The binder covers a patch of L-threonylcarbamoyladenylate synthase, from an unclassified Candidatus Saccharibacteria, made of two loops and a short helix. Charged side chains lie among prolines, a leucine and a tyrosine, so the surface offers both polar partners and nonpolar footing.

Target sequence: MNDAFTEITDALVNKGIAVVRTDTIYGIIALASRQRAVEKVYAAKRRDPSKQCIILIPGSGSVREHSATIAKYSAPDQPPTSIIVPATNEHEWLLRGGNTIAYRVVRDEFLKKVVQAVGPVIAPSANPEGLPPARTIEEAKAYFGDMVDAYIDGGEVPTDVQASRIIEVHPDGSVTVIRS

Starting design, a 68-residue minibinder: RSLDDMTLDEMREFFARLYDDEEARWFLRILEALRRIGTYSDEELKRIMKQFRARYDSEDNLNAYRRQ

This is the structural model for those sequences.
């Protein structure tokens, strides 16, 4: 079986990292549970080790402590939204010294199926720091070469598509908009 | 000095003369690859290069401090 689902799940489970089109733009992704894979993403992006990545989850129920909050701001009538919440039990390689963490519920049906099968993934944009996000798989290949174990071609991302909205929901329930 | 007056090739040569390290060479290879793909015009690539240089100059000051 050579379909895209098999290719990406094999890469995430058995190799390390993949590039795939998300609900918004291409992301470079790794299983959040796999420290070595997460560090491969940071190396490929040349990312500041103190900067967190958003975590893609298949539904708000994946984060018990904040399920109602995540559900509220992930409703279908909202733009795609990454929601920063207080940390609870997350691994240090995800927290990177912080006391909060960001989640986004996947809307793309293909990627939701992947995340349901293999677990949550980190999904920063598919570009090295300082360069524009890849709009095509060809650009992603130019950026990352053989550092990425699978490239899943989702076509060209239109120039007007933006990365997700980012909000922070504080312990008292107040909301700060970080990025519209 | 106005970078707007330079062609992309002149800007690439200028950048290569200012910065002589692995990161600078890597960036120039990426820029060439993006040009070959053809998604970006030369003017857009010049804009990308200006933005990268601004970041690079900020990090170079930090890196110079670390080398002391």
């Amino acid at each position: 079986m050579n379909d895209a689902f098999t290719e990406i799940t094999d890469a995430l489970v058995n190799k390390g990292i993949a590039v795939v089109r998300t609900d918004t733009i291409y992301g470079i992704i790794a299983l959040a549970s796999r420290q070595r894979a997460v560090e491969k993403v940071y190396a490929a992006k040349r990312r500041d080790p103190s900067k967190q990545c958003i975590i893609l989850i298949p539904g708000s129920g994946s984060v018990r402590e904040h399920s109602a909050t995540i559900a509220k701001y992930s409703a279908p009538d909202q733009p795609p939204t990454s929601i920063i919440v207080p940390a609870t039990n997350e691994h240090e390689w995800l927290l990177r010294g912080g006391n909060t963490i960001a989640y986004r519920v996947v809307r793309d049906e293909f990627l939701k199926k992947v995340v349901q099968a293999v677990g949550p993934v980190i999904a920063p944009s598919a570009n090295p720091e300082g360069l524009p996000p890849a709009r095509t798989i060809e650009e992603a290949k130019a950026y990352f070469g053989d550092m990425v174990d699978a490239y899943i071609d989702g076509g060209e991302v239109p120039t007007d598509v933006q990365a997700s909205r980012i909000i922070e929901v504080h312990p008292d329930g107040s909301v700060t908009v970080i990025r519209s | 000095r106005s970078l707007d007056d330079m062609t992309l090739d002149e800007m690439r040569e200028f950048f290569a003369r200012l910065y002589d390290d692995e990161e600078a060479r890597w960036f120039l290879r990426i820029l060439e690859a993006l040009r070959r793909i053809g998604t970006y015009s030369d003017e857009e690539l010049k804009r990308i290069m200006k933005q990268f240089r601004a970041r690079y100059d900020s990090e170079d000051n930090l890196n110079a401090y670390r080398r002391q």

The binder meets the patch mainly through its second and third helices and the loop between them. Edits always refer to the binder. Every structure and effect here is computed, and nothing is measured at the bench.

Trial 1 is Y40K/I48Y. Tyr40, in the connecting loop, rests against target Arg135, and Ile48, in helix 3, against target Pro132. Predicted binding is on par with that of the starting design, which is kept. Tyr48 reaches target Leu131 as well as Pro132, while Lys40 only grazes target Pro132 and Glu139. Binder Ala33 settles onto target Ala142, but binder Trp26 leaves Leu131, so gains and losses may cancel.

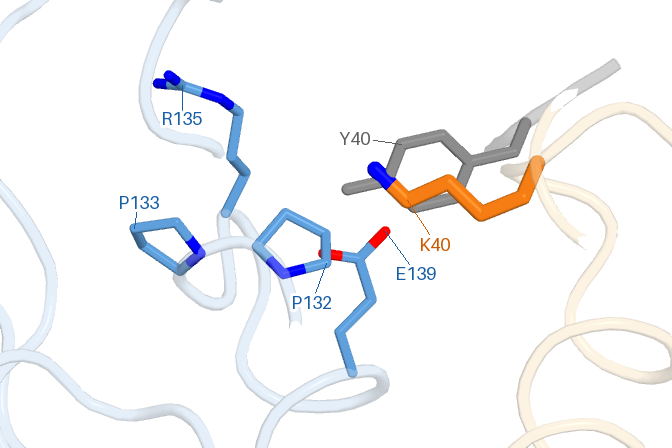
Y40K near target Pro132, Arg135 and Glu139, with the old side chain gray, the new one orange and target residues blue. Here and below, any dashes link polar atoms that lie close in one sampled model; only those that persist from model to model count as bonds in the text.

Trial 2 is I30F/L34V/F52Q. In helix 2, Ile30 lies on target Tyr143, and Leu34 on target Glu139 and Tyr143. Phe52, in helix 3, brushes target Glu129 and Gly130. The variant is predicted to underperform the starting design. It cannot be placed reliably, so its contacts are unknown. A larger residue at 30 and a shorter one at 34 may spoil the fit around the tyrosine.

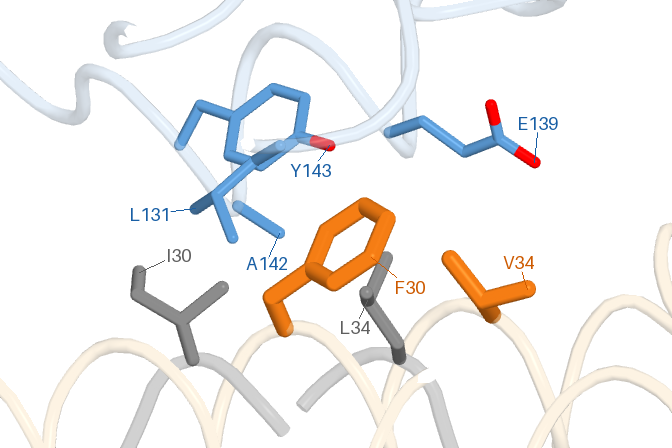
I30F and L34V beside target Glu139, Ala142 and Tyr143.

Trial 3 examines E23R/F27H/R55L. Glu23 lightly meets target Arg46, Phe27 covers target Leu131, and Arg55 lies along target Glu129. Modelled binding is diminished, and the binder's position is uncertain. Arginine at 23 would face a like charge, and histidine is a more polar partner for leucine than phenylalanine is. Either could contribute.

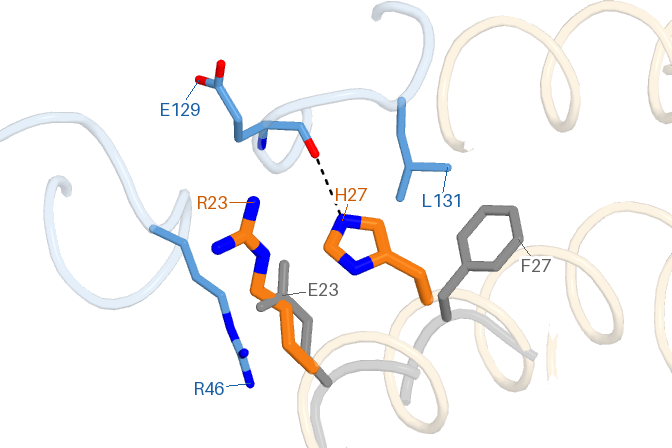
F27H and E23R with target Arg46, Glu129 and Leu131.

Trial 4 is E23P/W26H/Y40H. Glu23 sits at the edge of target Arg46, Trp26 spans target Arg46, Pro128 and Leu131, and Tyr40 leans on target Arg135. Predicted binding is far weaker than that of the starting design. No dependable complex emerges. Histidine offers much less surface than tryptophan, and proline may disturb helix 2.

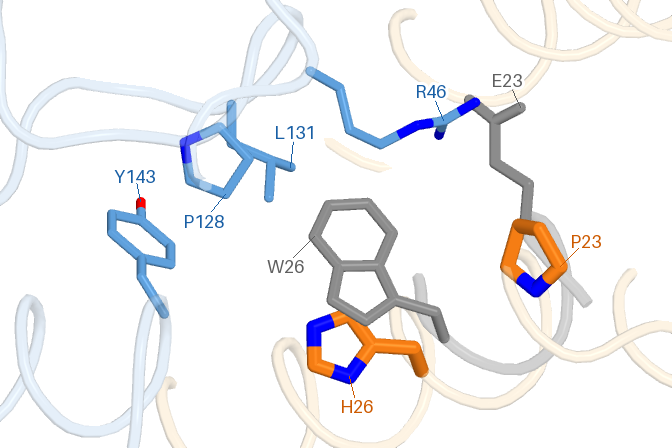
W26H and E23P near target Arg46, Pro128 and Leu131.

Trial 5 is I30F/A33T/I48M. Ile30 contacts target Tyr143, Ala33 just reaches target Ala142, and Ile48 contacts target Pro132. The variant is computed to underperform the starting design by a wide margin. Its placement is unresolved. Phe30 recurs from trial 2 and may crowd the target helix, though threonine, a poor helix former, could also cost something.

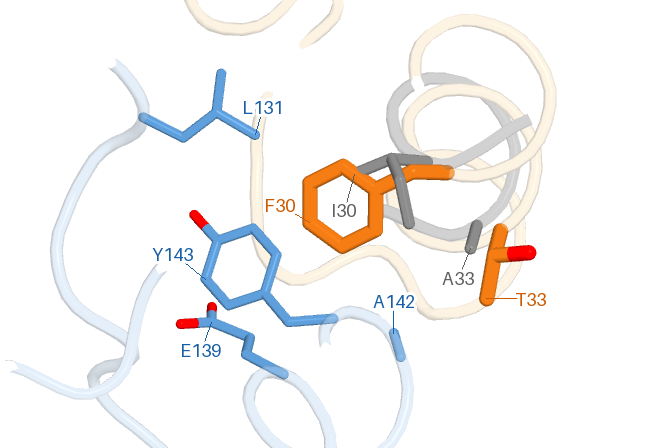
I30F and A33T facing target Ala142 and Tyr143.

Trial 6 examines A33Q/L34H, at neighbors that face target Ala142 and target Glu139 and Tyr143, respectively. Expected binding is greatly diminished, with no trustworthy arrangement of the chains. Both edits make this face of helix 2 more polar, and histidine may fit poorly where leucine meets the tyrosine ring.

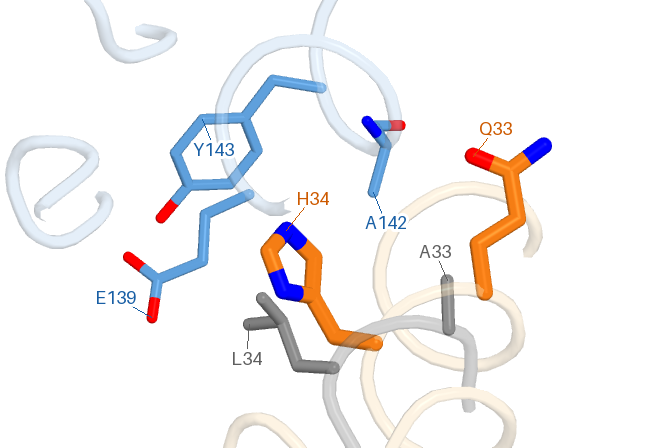
L34H and A33Q opposite target Glu139, Ala142 and Tyr143.

Trial 7 is I30K/L34Y/F52M. Ile30 and Leu34 share target Tyr143, and Phe52 skims target Glu129 and Gly130. Predicted binding is far weaker than that of the starting design. The docking is uncertain, but a charge at 30 and a bulky ring at 34 plausibly disrupt a compact nonpolar contact.

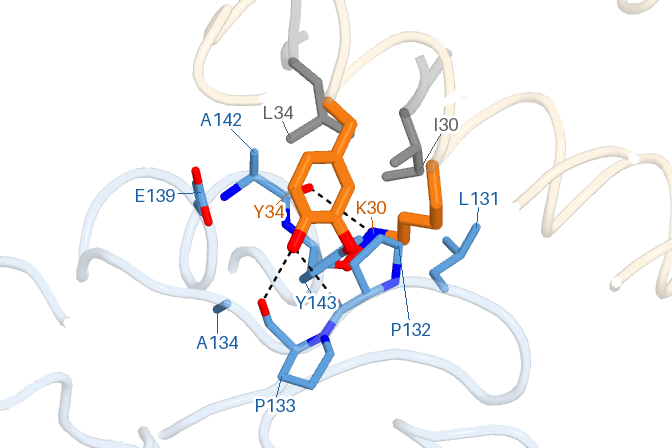
L34Y and I30K near target Leu131, Glu139 and Tyr143.

Trial 8 is I30F/L34F/R55K, changing the same pair on target Tyr143 and the arginine on target Glu129. The variant is predicted to underperform the starting design and finds no well-defined position. Lysine keeps the charge at 55 and both phenylalanines are nonpolar, which suggests that shape matters as well as chemical class.

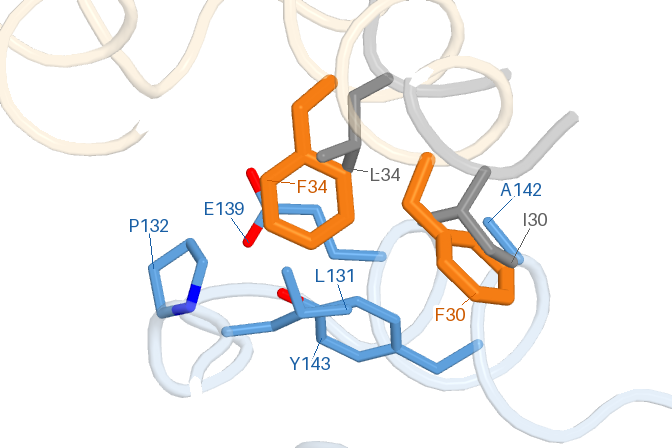
L34F and I30F with target Leu131, Glu139 and Tyr143.

Trial 9 examines L34K/Y40F/I48E. Leu34 touches target Glu139 and Tyr143, Tyr40 target Arg135, and Ile48 target Pro132. Computed binding is sharply diminished, and the complex is too uncertain to inspect. Lysine might in principle pair with Glu139, but putting charges at both 34 and 48 probably sacrifices nonpolar contact.

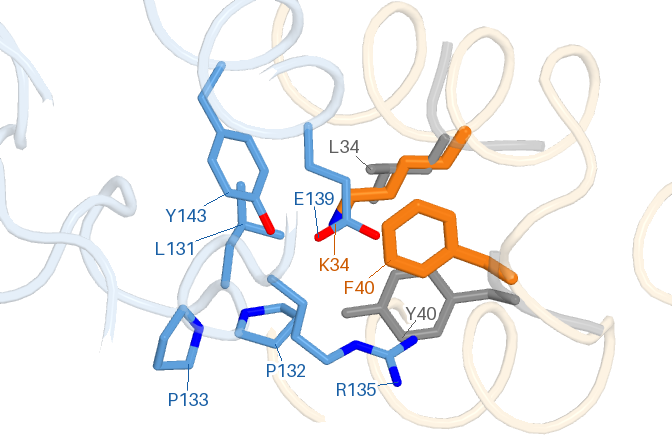
L34K and Y40F near target Arg135, Glu139 and Tyr143, with the variant laid onto the earlier design's pose.

Trial 10 is L34I/I37R. Leu34 lies on target Glu139 and Tyr143, and Ile37, further along helix 2, on target Glu138 and Glu139. Predicted binding is far weaker than that of the starting design, with no reliable placement. Although arginine complements the glutamates in charge, the site may prefer a compact side chain against their carbon stems. Isoleucine's different branching at 34 could equally be responsible.

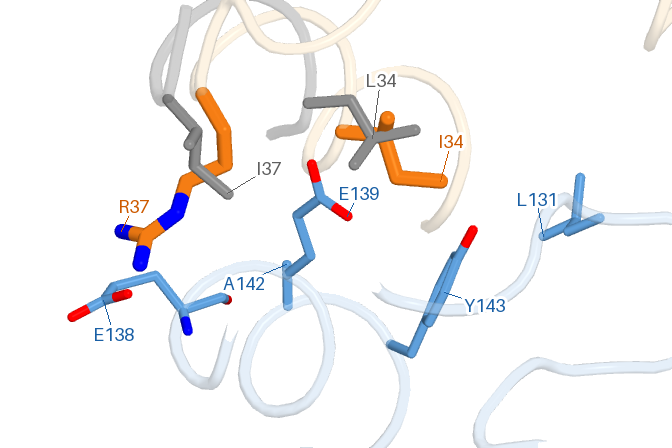
I37R and L34I beside target Glu138, Glu139 and Tyr143.

Trial 11 is R1M/A33K. Arg1 has no lasting contact with the target, and Ala33 only grazes target Ala142. The variant is predicted to outperform the starting design and becomes the best design so far. Lys33 now lies against Ala142, while binder Thr39 loses its close packing with target Glu139. Lysine's long stem may supply the reach that alanine lacks. Met1 also stays off the interface, though its share cannot be separated.

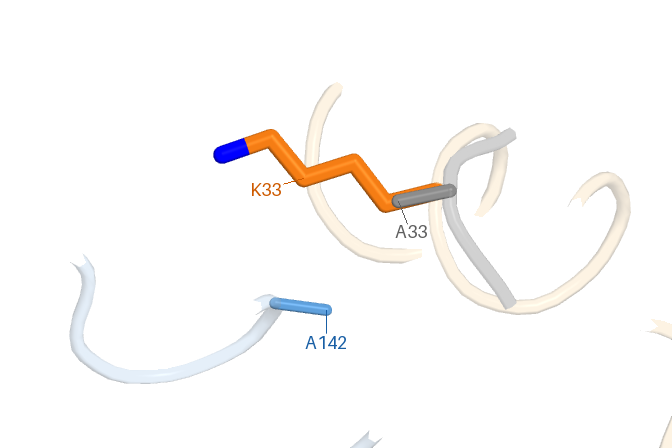
A33K next to target Ala142.

Trial 12 examines E23T/R55F/L62Y. Glu23 brushes target Arg46, Arg55 rests on target Glu129, and Leu62, in the loop after helix 3, has no steady partner. Modelled binding is greatly enhanced, and all three edits are carried forward. Thr23 hydrogen-bonds to Arg46, Phe55 covers target Glu129 and Gly130, and Tyr62 reaches target Pro49. Binder Phe52 also gains target Leu131. Flat rings suit exposed glycine and proline, so broader coverage of both loops is a likely reason.

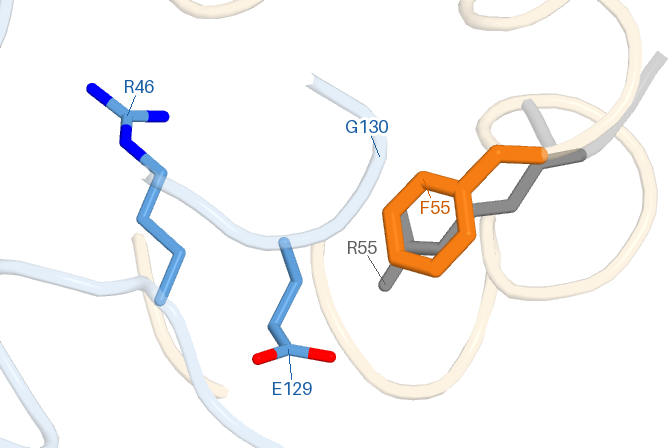
R55F with target Arg46, Glu129 and Gly130.

Trial 13 is I48L/R66W. Ile48 sits on target Pro132, and Arg66, near the binder's end, lightly touches target Arg47. Predicted binding is weaker than that of the best design so far. Leu48 adds target Leu131 and Trp66 meets target Arg46, but binder Ile37 loses target Glu139 and binder Tyr40 loses target Arg135. The losses at that end of the site may outweigh the additions.

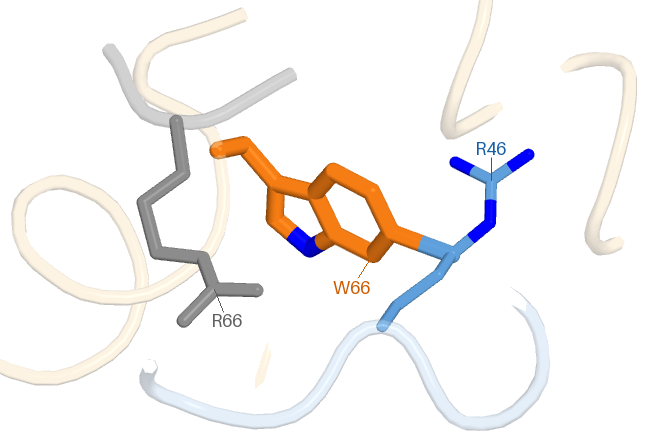
R66W beside target Arg46, with the old binder laid onto the new pose.

Trial 14 is Y40K/F52Y/E59D. Tyr40 contacts target Arg135, Phe52 lies on target Gly130 and Leu131, and Glu59 sits near the like charge of target Asp48. The variant is computed to outperform the best design so far and replaces it. Lys40 forms a salt bridge with target Glu139, despite the positive Arg135 nearby. Tyr52 keeps the old ring's contacts, and the shorter Asp59 no longer approaches Asp48. Better charge matching may explain the gain, although Lys40 makes no such bridge in trial 1 and may depend on its surroundings.

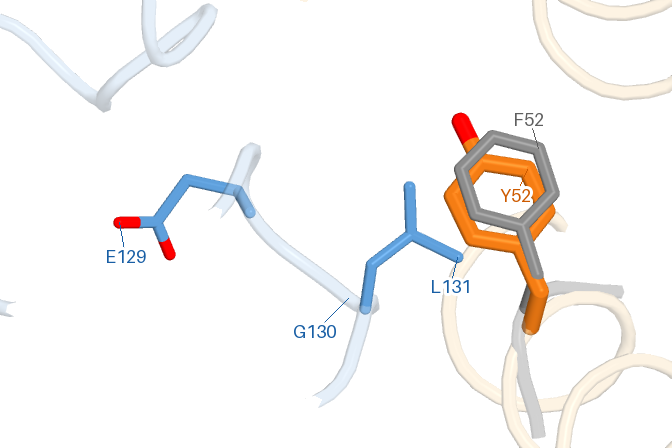
F52Y against target Glu129, Gly130 and Leu131.

Trial 15 examines E22Y/L34K/Y62M. Glu22, in helix 2, forms a salt bridge with target Arg46, Leu34 rests on target Glu139 and Tyr143, and Tyr62 now lies along target Arg46 through Pro49. Expected binding is heavily diminished, and the binder cannot be placed with confidence. Removing a charge pair, a nonpolar contact and a ring together probably loosens both ends of the interface.

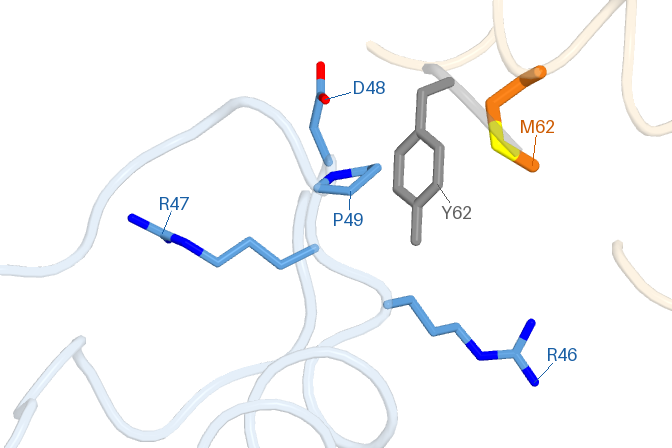
Y62M by target Arg46, Arg47, Asp48 and Pro49, with the variant laid onto the earlier design's pose.

Trial 16 is W26A/L34A/I48M. Trp26 covers target Arg46 and Pro128, Leu34 target Glu139 and Tyr143, and Ile48 target Pro132. Predicted binding is far weaker than that of the best design so far. The geometry is unresolved, but the alanines would likely leave gaps where large side chains meet the target.

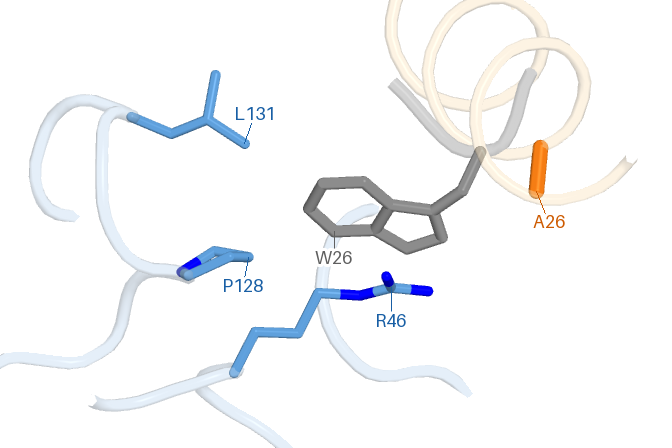
W26A near target Arg46, Pro128 and Leu131, with the variant laid onto the earlier design's pose.

Trial 17 is K33G/Y62L. Lys33 lies on target Ala142, and Tyr62 on target Arg46 through Pro49. The variant is predicted to fall far below the best design so far. Gly33 scarcely reaches Ala142, and Leu62 lets go of the loop. The binder shifts, bringing its Ile30 onto target Leu131 and its Leu34 onto Ala142, and breaking the hydrogen bond from its Thr39 to target Glu139. Leucine seems unable to replace the ring, and glycine may also loosen helix 2.

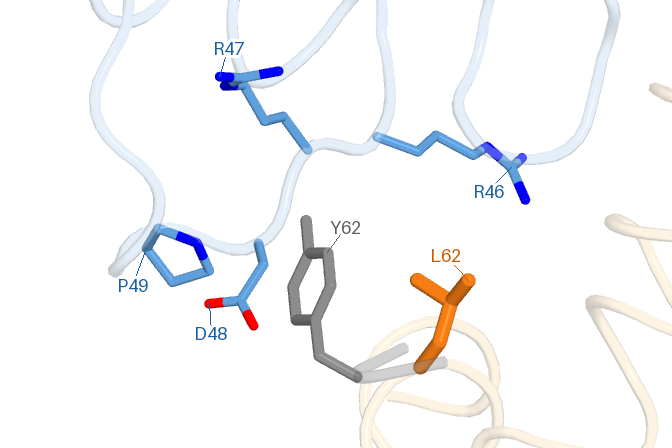
Y62L alongside target Arg46, Arg47, Asp48 and Pro49.

Trial 18 examines W26L/F55N/Y62R. Trp26 contacts target Arg46 and Pro128, Phe55 target Glu129 and Gly130, and Tyr62 target Arg46 through Pro49. Modelled binding is greatly diminished. Leu26 keeps only Arg46, Asn55 just skims Gly130, and Arg62 finds no stable partner. The binder shifts, its Ile30 taking up target Leu131 as its Tyr52 leaves it, and its Thr23 loses the hydrogen bond to Arg46. Together, the aromatic rings appear to hold it on the loops.

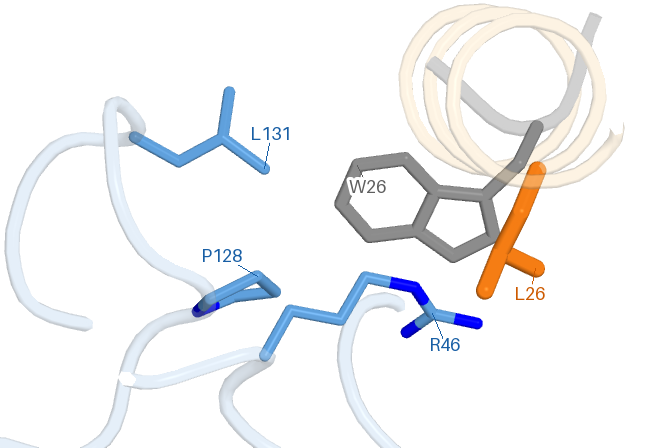
W26L with target Arg46, Pro128 and Leu131.

The best design overall comes from trial 14 and carries R1M/E23T/A33K/Y40K/F52Y/R55F/E59D/L62Y. Its interface is confidently modelled, and its predicted binding is far stronger than that of the start.

Final sequence: MSLDDMTLDEMREFFARLYDDETARWFLRILEKLRRIGTKSDEELKRIMKQYRAFYDSDDNYNAYRRQ

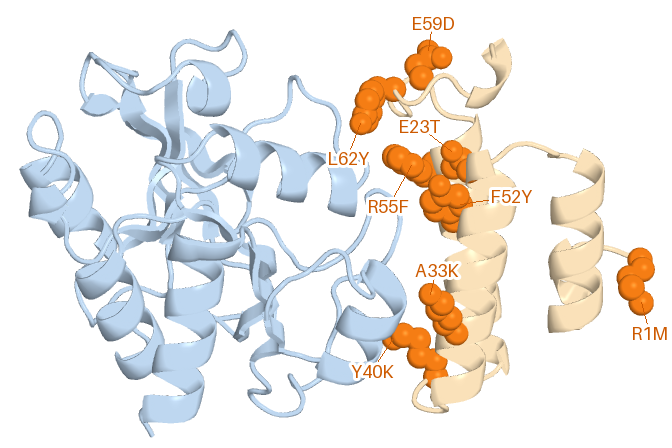
The final complex, with the target pale blue, the binder pale orange and side chains that differ from the start as orange spheres.

The predictions favor a binder that lays aromatic rings over the target's loops: Trp26 on Arg46 and Pro128, Phe27 on Leu131, Tyr52 and Phe55 along Glu129 to Leu131, and Tyr62 along Arg46 to Pro49. Against the target helix they favor the aliphatic Ile30, Leu34 and Ile37, with the long stem of Lys33 on target Ala142. Binder Ile48 covers target Pro132, where tyrosine also appears tolerated. Polar partners complete the interface, with binder Glu22 and Thr23 at target Arg46, and binder Thr39 and Lys40 at target Glu139.

The predictions disfavor reshaping or charging binder positions 30 and 34, and giving up the rings at 26 and 62. They also suggest keeping acidic side chains clear of target Asp48. Because every trial combines edits, these preferences are inferences from patterns across variants, and no single residue's contribution is isolated.